Client: The target is the Polymer-forming cytoskeletal protein from Methanosarcinales: METEYIKKHPASDTFIIKRRSFFDKDVILTGNVIVGAGSDFWGDLIVEGDIELGKGSIVKGSITAKNAIIGPNCNIGGNVKVTGNLVLLDGSDITGLAKAEGNMTIRPHVVARATECAGDIEIMGKTDIKSIRSGRKVIARRS

The starting nanobody, numbered sequentially along its chain, is: QVQLQESGGGLVQAGGSLRLSCAASGNTDDLLEYGWYRQAPGKEREFVAAIFLYRRTAYADSVKGRFTISRDNAKNTVYLQMNSLKPEDTAVYYCASDVFEYWGQGTQVTVSS

Here is the predicted structure of the unmutated complex.
């Protein structure tokens, strides 16, 4: 699918959403997605492949993906659920549950109500996470 | 506004190596992706390699294992390391950003037998 704000990259099944794009409904994409900085989603972002969410983006709903990297200072109003690995970059804020079936990496200043994964959770630096559950290890590191 | 400038092209023997550079200037902080594309005479432009926002990479099948895309954020520069070059790699190589939003002028790569 291509629109003024969503372009399909010629490399495989990858969609590019331009920076500062606005969507007032759910966004459902069948490939990988790279989202430009400062984009604003009022609904859910449902992606079959991997997602890279650009810095300062807002998703009022939930994110579903295979693997995900949530960019610095992003705000997610719902849950982030991935079937693979999840990376939460510096200062990202997830109101709901961040869940991964693989491993989770959490950078400094991340805020979340709950993080949960089947694999390892690595936490770098100071964070504000009320509940942490891992199927393996929780590893705290200096950032 | 973003400007892209390629360099590093030239003539090389088959089996040799070249490293292309793409220097980016202007409002580069929010760029999502850099790509290398190539166009041989009489052919359509084809995708070669891409590096995305958080350094995930993608390659055309014809160059996998031989070419490597990388970026140096401090220098605002993207590189294409081309090894084991073949005559069929002969083309003008273009750097692009954000899925053709910005293009360079191209650099010629010629691989002789």
């Amino acid at each position: 699918m291509e629109t003024e704000y969503i372009k399909k990259h010629p490399a495989s099944d990858t969609f590019i959403i331009k920076r500062r794009s606005f969507f007032d409904k759910d966004v459902i994409l069948t490939g990988n997605v790279i989202v430009g900085a400062g984009s604003d989603f009022w609904g859910d972002l449902i992606v079959e492949g991997d997602i890279e969410l650009g810095k300062g983006s807002i998703v009022k709903g939930s994110i579903t993906a295979k693997n995900a990297i949530i960019g610095p200072n992003c705000n997610i109003g719902g849950n982030v659920k991935v079937t693979g690995n999840l990376v939460l970059l510096d200062g990202s804020d997830i109101t709901g549950l961040a869940k991964a079936e693989g491993n989770m990496t959490i950078r400094p200043h991340v805020v979340a109500r709950a993080t949960e994964c089947a694999g390892d959770i690595e936490i770098m630096g100071k964070t504000d996470i009320k509940s942490i559950r891992s199927g393996r290890k929780v590893i705290a590191r200096r950032s | 506004q973003v400007q892209l400038q390629e360099s590093g092209g030239g003539l090389v023997q088959a089996g040799g190596s070249l490293r292309l550079s793409c220097a980016a200037s202007g409002n580069t902080d929010d760029l999502l992706e850099y790509g290398w594309y190539r166009q041989a005479p009489g052919k359509e432009r084809e995708f070669v390699a891409a590096i995305f926002l958080y350094r995930r990479t993608a390659y055309a099948d014809s160059v996998k294992g031989r070419f490597t895309i990388s970026r140096d954020n401090a220098k605002n520069t993207v590189y294409l390391q081309m090894n084991s070059l073949k005559p069929e790699d002969t083309a003008v190589y273009y750097c692009a950003s954000d899925v053709f939003e910005y293009w360079g002028q191209g650099t010629q790569v010629t691989v002789s037998s």

Consultant: Every structure and binding effect we discuss is a computational prediction, not a measurement.

Client: In the first round, is A50I+F52E tolerated without loss of predicted affinity?

Consultant: No, much of the predicted affinity is lost, so the starting design remains the parent sequence. In the binder's CDR2, Phe52 rests against target His9, Thr14 and Ile34, while Ala50 only grazes His9. The variant cannot be placed reliably. A charge on that partly hydrophobic patch is a plausible cause, though the bulkier Ile50 may contribute.

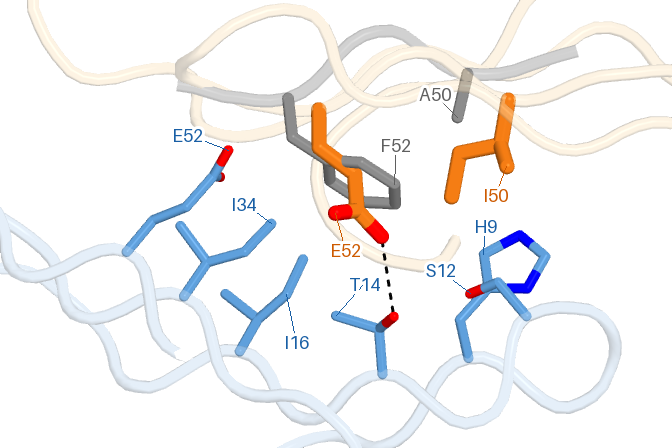
F52E+A50I near target His9, Thr14 and Ile34, with old side chains gray, new ones orange and target residues blue. Throughout, dashed lines are the polar contacts of just the one model drawn; the description keeps to bonds found in a majority of the models.

Client: Determine whether predicted binding rises after R56L+A58S.

Consultant: Yes, it rises greatly in the prediction, and this becomes the parent sequence. In CDR2, Arg56 forms a salt bridge with target Glu52, whereas Leu56 makes a backbone hydrogen bond to it and lies against target Asn32. Binder position 58 remains marginal. Binder Arg55 also gains a backbone bond to Glu52, and binder Tyr54 reaches target Gly71, although some packing on target His9 and Pro10 goes. A closer fit of CDR2 along the target strand may explain the gain, but neither substitution is tested alone.

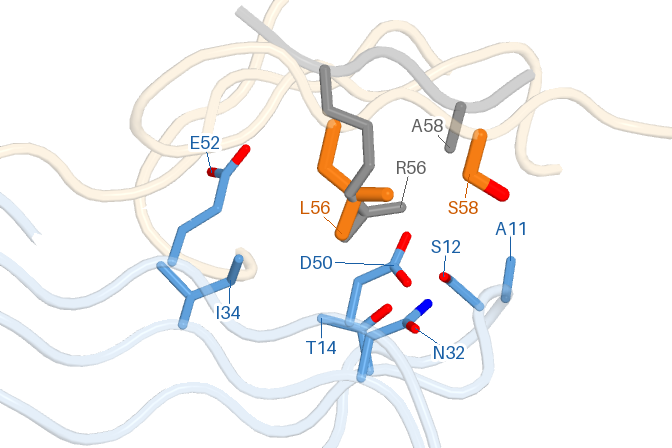
R56L+A58S with target Ala11, Ser12, Asn32 and Glu52.

Client: Does A50S+R55E+F100W make this a weaker binder in the prediction?

Consultant: No, predicted binding is about unchanged, and the substitutions are not carried forward. Binder Ser50 adds a hydrogen bond to target His9, and Trp100 in CDR3 covers target Pro10 as phenylalanine does. Binder Glu55 keeps arginine's backbone bond to target Glu52 and its packing against Ile69, which suggests that charge matters little there.

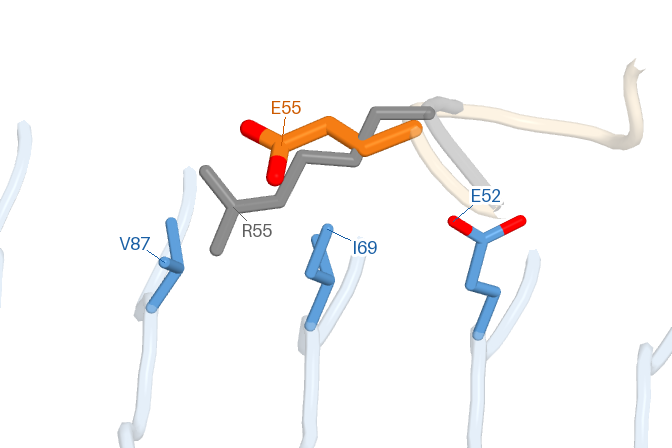
R55E beside target Glu52, Ile69 and Val87.

Client: Is L32T+L53R tolerated without loss of modelled affinity?

Consultant: No, modelled affinity drops sharply. In the parent sequence, Leu32 of CDR1 contacts target Ile16 and Gly36, while Leu53 of CDR2 sits against target Ile34 and Glu52. No dependable complex emerges for the variant. Polar replacements probably suit those isoleucines poorly.

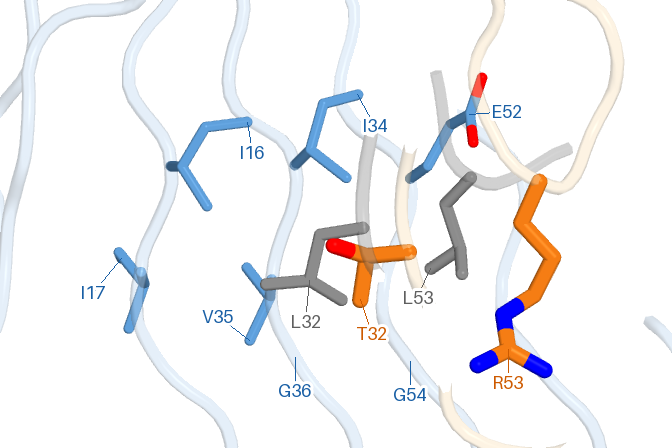
L53R+L32T with target Ile16, Ile34, Gly36 and Glu52.

Client: Does computed binding rise after D30Y+L53Y?

Consultant: No, computed binding falls steeply. In CDR1, Asp30's salt bridge to target Arg19 gives way to tyrosine packing against target Lys55. Binder Tyr53 loses leucine's contact with target Ile34 and its backbone bond to Glu52. The nanobody shifts, and its Tyr54 parts from target Leu53 and Gly71, so the damage seems to spread beyond the substituted sites.

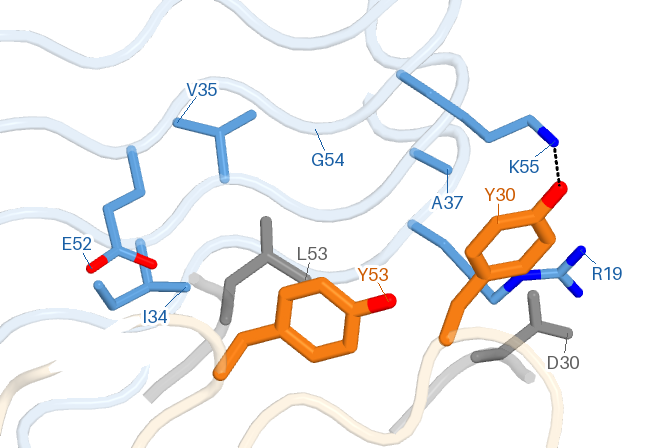
L53Y+D30Y among target Arg19, Ile34, Glu52 and Lys55.

Client: Is L32M+F52V expected to make the binder weaker?

Consultant: Yes, it is expected to be far weaker, with no trustworthy binding arrangement. Both replacements are hydrophobic, but valine probably cannot span target His9, Thr14, Ile16 and Ile34 as the binder's Phe52 ring does. Flexible Met32 may also fit target Ile16 less well than leucine.

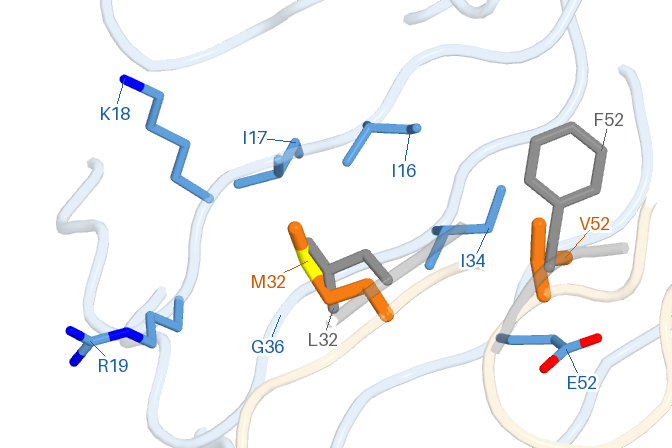
L32M+F52V near target Ile16, Ile34 and Gly36.

Client: Can the binder take L32W+E33V+F52Q without losing predicted affinity?

Consultant: No, the predicted loss is large, and the variant's position is uncertain. In CDR1, Glu33 hydrogen-bonds to target His9, which valine's side chain cannot do. The binder also trades the Phe52 ring for a polar amide and Leu32 for a much larger residue. All three original residues touch target Ile16, and any of the changes could be responsible.

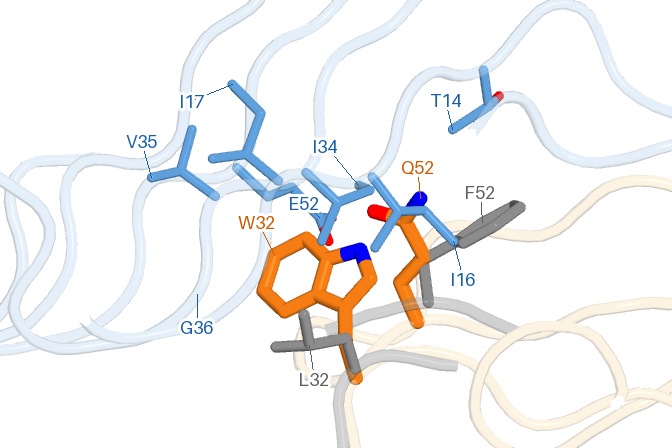
L32W+F52Q, laid onto the parent sequence's pose, with target Thr14, Ile16 and Ile34.

Client: Determine whether modelled binding rises after F52R+Y54V+S58T.

Consultant: No, it falls a long way in the model, which finds no convincing complex. Binder Tyr54 normally lies against target Glu52, Leu53, Ile69, Gly71 and Leu89, and hydrogen-bonds to that Leu53's backbone. Valine lacks both its reach and its hydroxyl. With binder Phe52 also turned into a charged residue, two aromatic anchors are probably gone, while the part played by peripheral Thr58 is unknown.

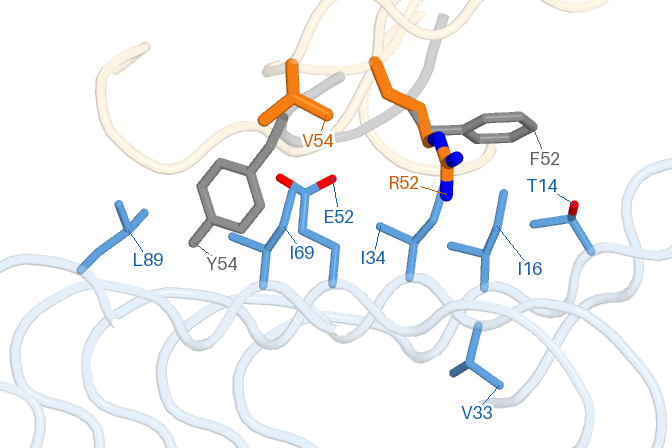
Y54V+F52R with target Ile34, Glu52, Ile69 and Leu89.

Client: Does D30Y+Y54N+V99L weaken predicted binding?

Consultant: Yes, predicted binding is much weaker, and the new contacts cannot be assigned. The binder gives up the Asp30 charge that pairs with target Arg19, and its Asn54 is likely too small and polar to cover target Ile69 and Leu89. Val99 in CDR3, which touches target Pro10, grows at the same time, so the effects cannot be separated.

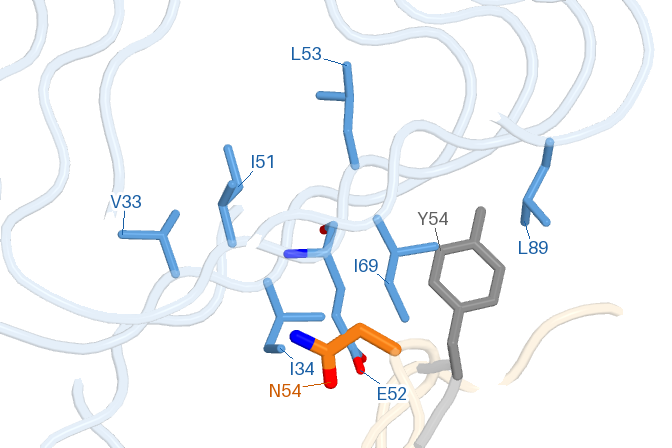
Y54N, laid onto the parent sequence's pose, with target Glu52, Leu53, Ile69 and Leu89.

Client: Is L53R+R55H tolerated without loss of computed affinity?

Consultant: No, computed affinity is greatly reduced. Binder Arg53 finds a hydrogen bond to the backbone of target Val35, but loses leucine's packing and its backbone bond to target Glu52. Binder His55 only brushes Glu52 and leaves target Ile69, and the neighbouring binder Tyr54 loses contacts too. A salt bridge gained between binder Glu101 and target Lys7 apparently cannot offset the loosened CDR2.

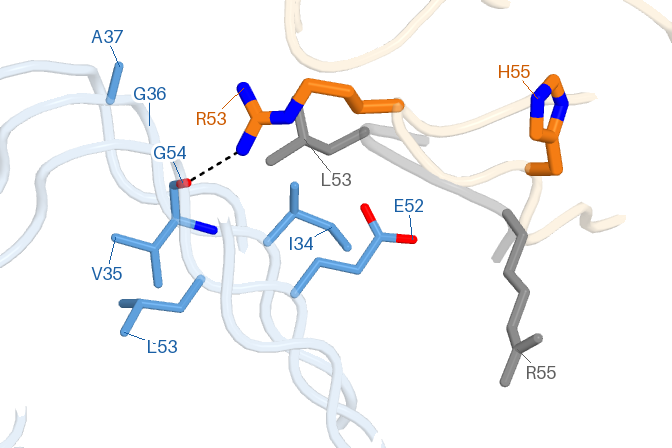
L53R+R55H beside target Ile34, Val35 and Glu52.

Client: Does predicted binding rise after Y54G+R55M?

Consultant: No, it is predicted to fall heavily. Binder Gly54 keeps the backbone bond to target Glu52 but none of tyrosine's packing. Binder Met55 loses arginine's backbone bond and its contact with target Ile69. The backbone bond at position 54 seems insufficient without the contacts around it.

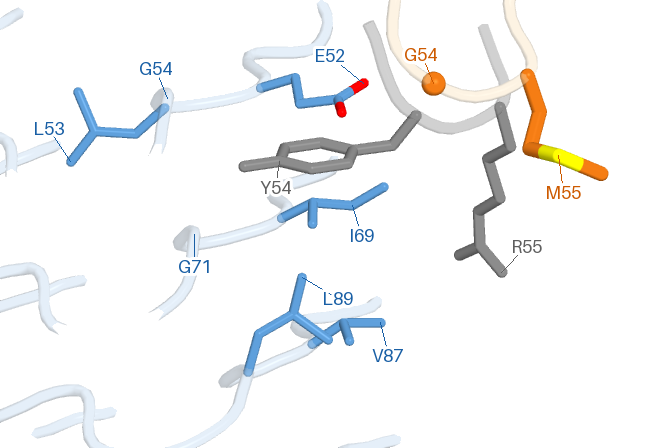
Y54G+R55M with target Glu52, Ile69, Gly71 and Leu89.

Client: Does L32F+R55G make this a weaker binder in the model?

Consultant: Yes, modelled binding is weaker, though the drop is less severe than in the previous round. Binder Phe32 holds on to target Ile16 but not Gly36, and binder Gly55 keeps the backbone bond to target Glu52 but leaves Ile69. Binder Tyr54 switches its hydrogen bond from the backbone of target Leu53 to that of Lys55. Framework Tyr37 and Phe47 regain target Pro10, which may soften the loss.

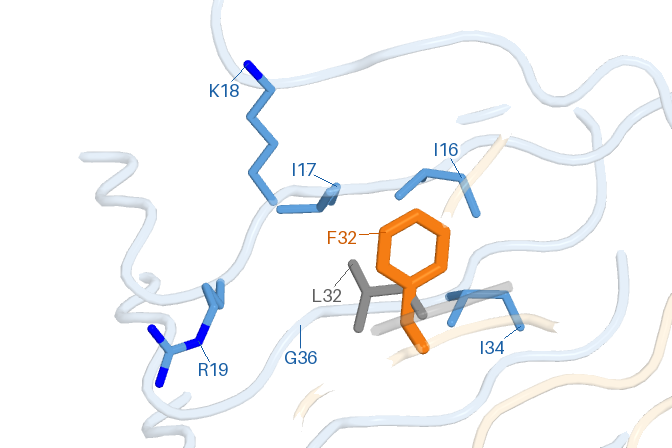
L32F near target Ile16, Ile34 and Gly36.

Client: Is D30L+Y54Q tolerated with predicted affinity intact?

Consultant: No, predicted affinity suffers badly. Binder Leu30 loses the salt bridge to target Arg19 and finds no lasting partner. Binder Gln54 still engages target Glu52, but no longer Leu53, Ile69, Gly71 or Leu89. That fits a need for a broad ring here, although the missing salt bridge may share the blame.

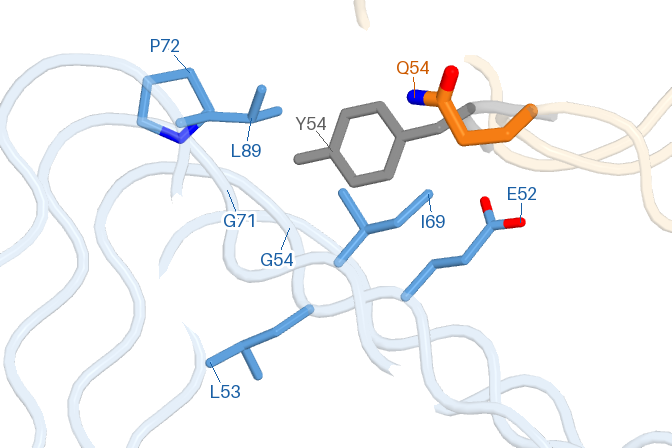
Y54Q with target Glu52, Leu53, Ile69 and Leu89.

Client: Determine whether computed binding rises after A50G+L56I+S58Y.

Consultant: No, computed binding falls sharply, leaving no reliable placement. Binder Ala50 and Ser58 hardly reach the target, while Leu56 contacts target Asn32 and bonds to Glu52 through its backbone. A beta-branched residue might disturb that bond, tyrosine might crowd the edge, or glycine might loosen CDR2, but the contacts do not settle it.

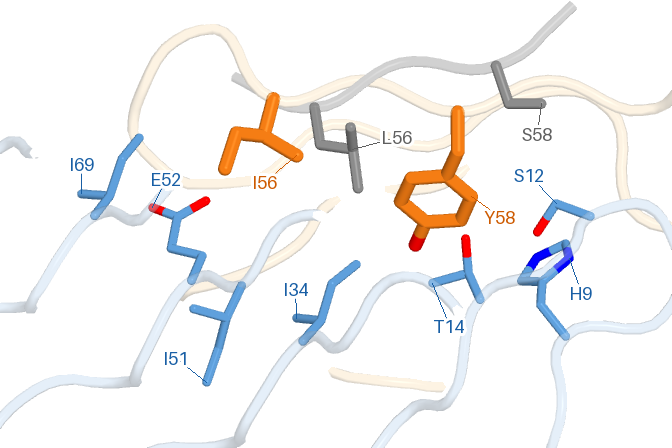
L56I+S58Y among target Ser12, Thr14, Ile34 and Glu52.

Client: Does E33D+L56N+F100L make the binder weaker in the prediction?

Consultant: No, it is predicted to be stronger, and this becomes the parent sequence. Binder Asp33 keeps the hydrogen bond to target His9 with less packing, and Leu100 still covers target Pro10. Binder Asn56 retains the backbone bond to target Glu52 and now leans on it instead of Asn32. Binder Asp30 moves its salt bridge from target Arg19 to Lys55, adding a backbone bond to Arg19 and contact with Ala37. That reseating of CDR1 may help, but no single substitution can take the credit.

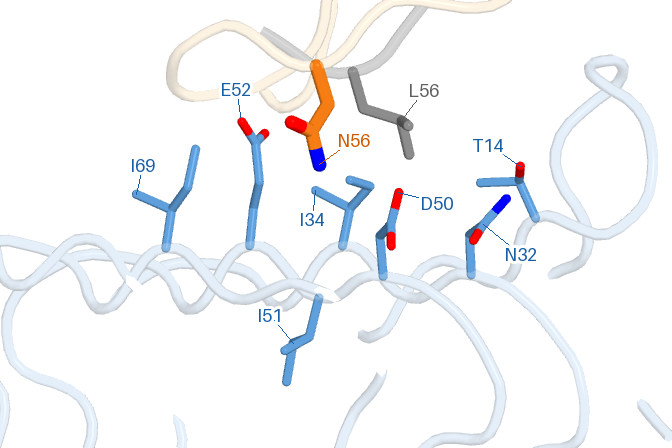
L56N beside target Asn32, Asp50 and Glu52.

Client: Is D30N+Y54V+S58T tolerated without loss of modelled affinity?

Consultant: No, the modelled loss is large, and no credible complex forms. Binder Asn30 lacks the charge to pair with target Lys55. Valine is unlikely to replace binder Tyr54, which now also reaches target Pro72 and bonds to the backbones of target Leu53 and Lys55. Both variants with Val54 also carry Thr58, so a contribution from it cannot be excluded.

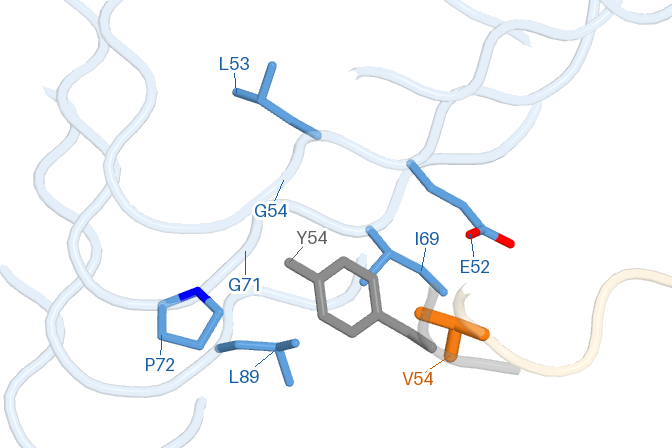
Y54V with target Leu53, Ile69, Pro72 and Leu89.

Client: Is binding expected to rise after L32N+R55K?

Consultant: No, it is expected to fall greatly. Binder Asn32 still meets target Ile16, but offers an amide to a hydrophobic side chain. Binder Lys55 preserves arginine's charge yet loses its hold on target Glu52 and Ile69, and a few hydrogen bonds gained elsewhere do not appear to compensate. Since glutamate keeps both contacts in an earlier round, fit probably matters more than charge at position 55.

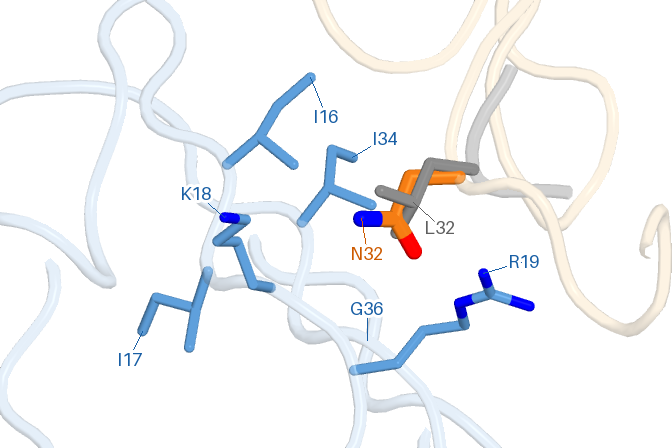
L32N near target Ile16, Arg19 and Ile34.

Client: Does L32I+A50F+L53Y weaken computed binding?

Consultant: Yes, computed binding is far weaker. Binder Phe50 reaches target His9 and Ile16, while binder Ile32 touches target Gly36 instead of Ile16, and binder Asp33 loses its bond to His9. The added ring may be crowding its neighbours. Binder Tyr53 again loses target Ile34 and the backbone bond to Glu52, suggesting a poor fit for a ring there.

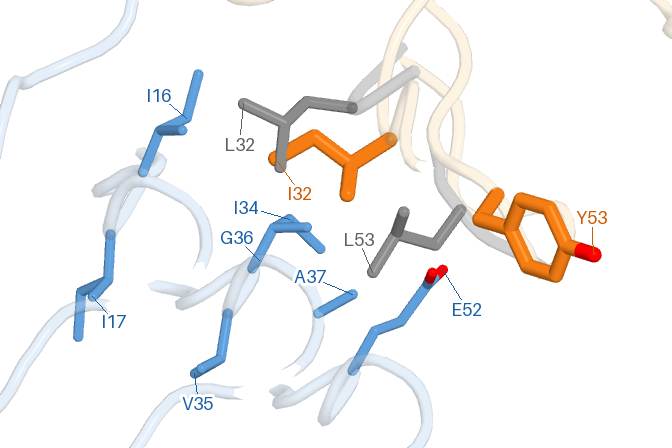
L53Y+L32I with target Ile16, Ile34, Gly36 and Glu52.

Client: Which design comes out best overall?

Consultant: The one carrying E33D+R56N+A58S+F100L relative to the start. It is predicted to bind far better than the starting nanobody, with a confidently modelled interface: QVQLQESGGGLVQAGGSLRLSCAASGNTDDLLDYGWYRQAPGKEREFVAAIFLYRNTSYADSVKGRFTISRDNAKNTVYLQMNSLKPEDTAVYYCASDVLEYWGQGTQVTVSS

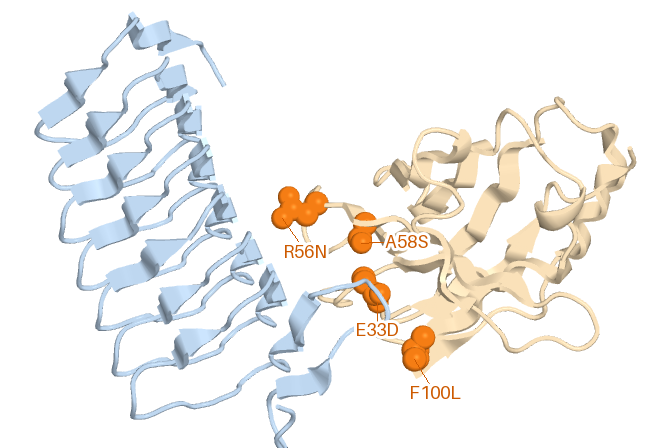
The whole final complex, with the target pale blue, the binder pale orange and the side chains that differ from the start as orange spheres.

Client: What does this target want from a binder?

Consultant: The predictions favor a CDR2 lying along the target strand at Glu52, with backbone hydrogen bonds from binder positions 53 to 56. They favor aromatic Phe52 over target His9, Thr14 and Ile34, an aliphatic leucine at binder position 53 against Ile34, and Tyr54 spreading its ring over target Ile69 and Leu89 while bonding to the nearby backbone. Binder position 55 should reach target Ile69, as arginine and glutamate do. At binder position 56, the improved designs carry leucine or asparagine and do without the salt bridge.

Around that core, the predictions favor acidic binder Asp30 near target Arg19 and Lys55, binder Leu32 on target Ile16, and an acidic residue at binder position 33 bonding to target His9. Target Pro10 takes hydrophobic cover from binder Tyr37, Phe47 and Leu100.

They disfavor replacing either CDR2 aromatic with a small or polar residue, putting arginine or tyrosine at binder position 53, removing the charge at 30, or adding bulk at 50 and 58. Every round combines substitutions, so these preferences for individual positions remain inferences.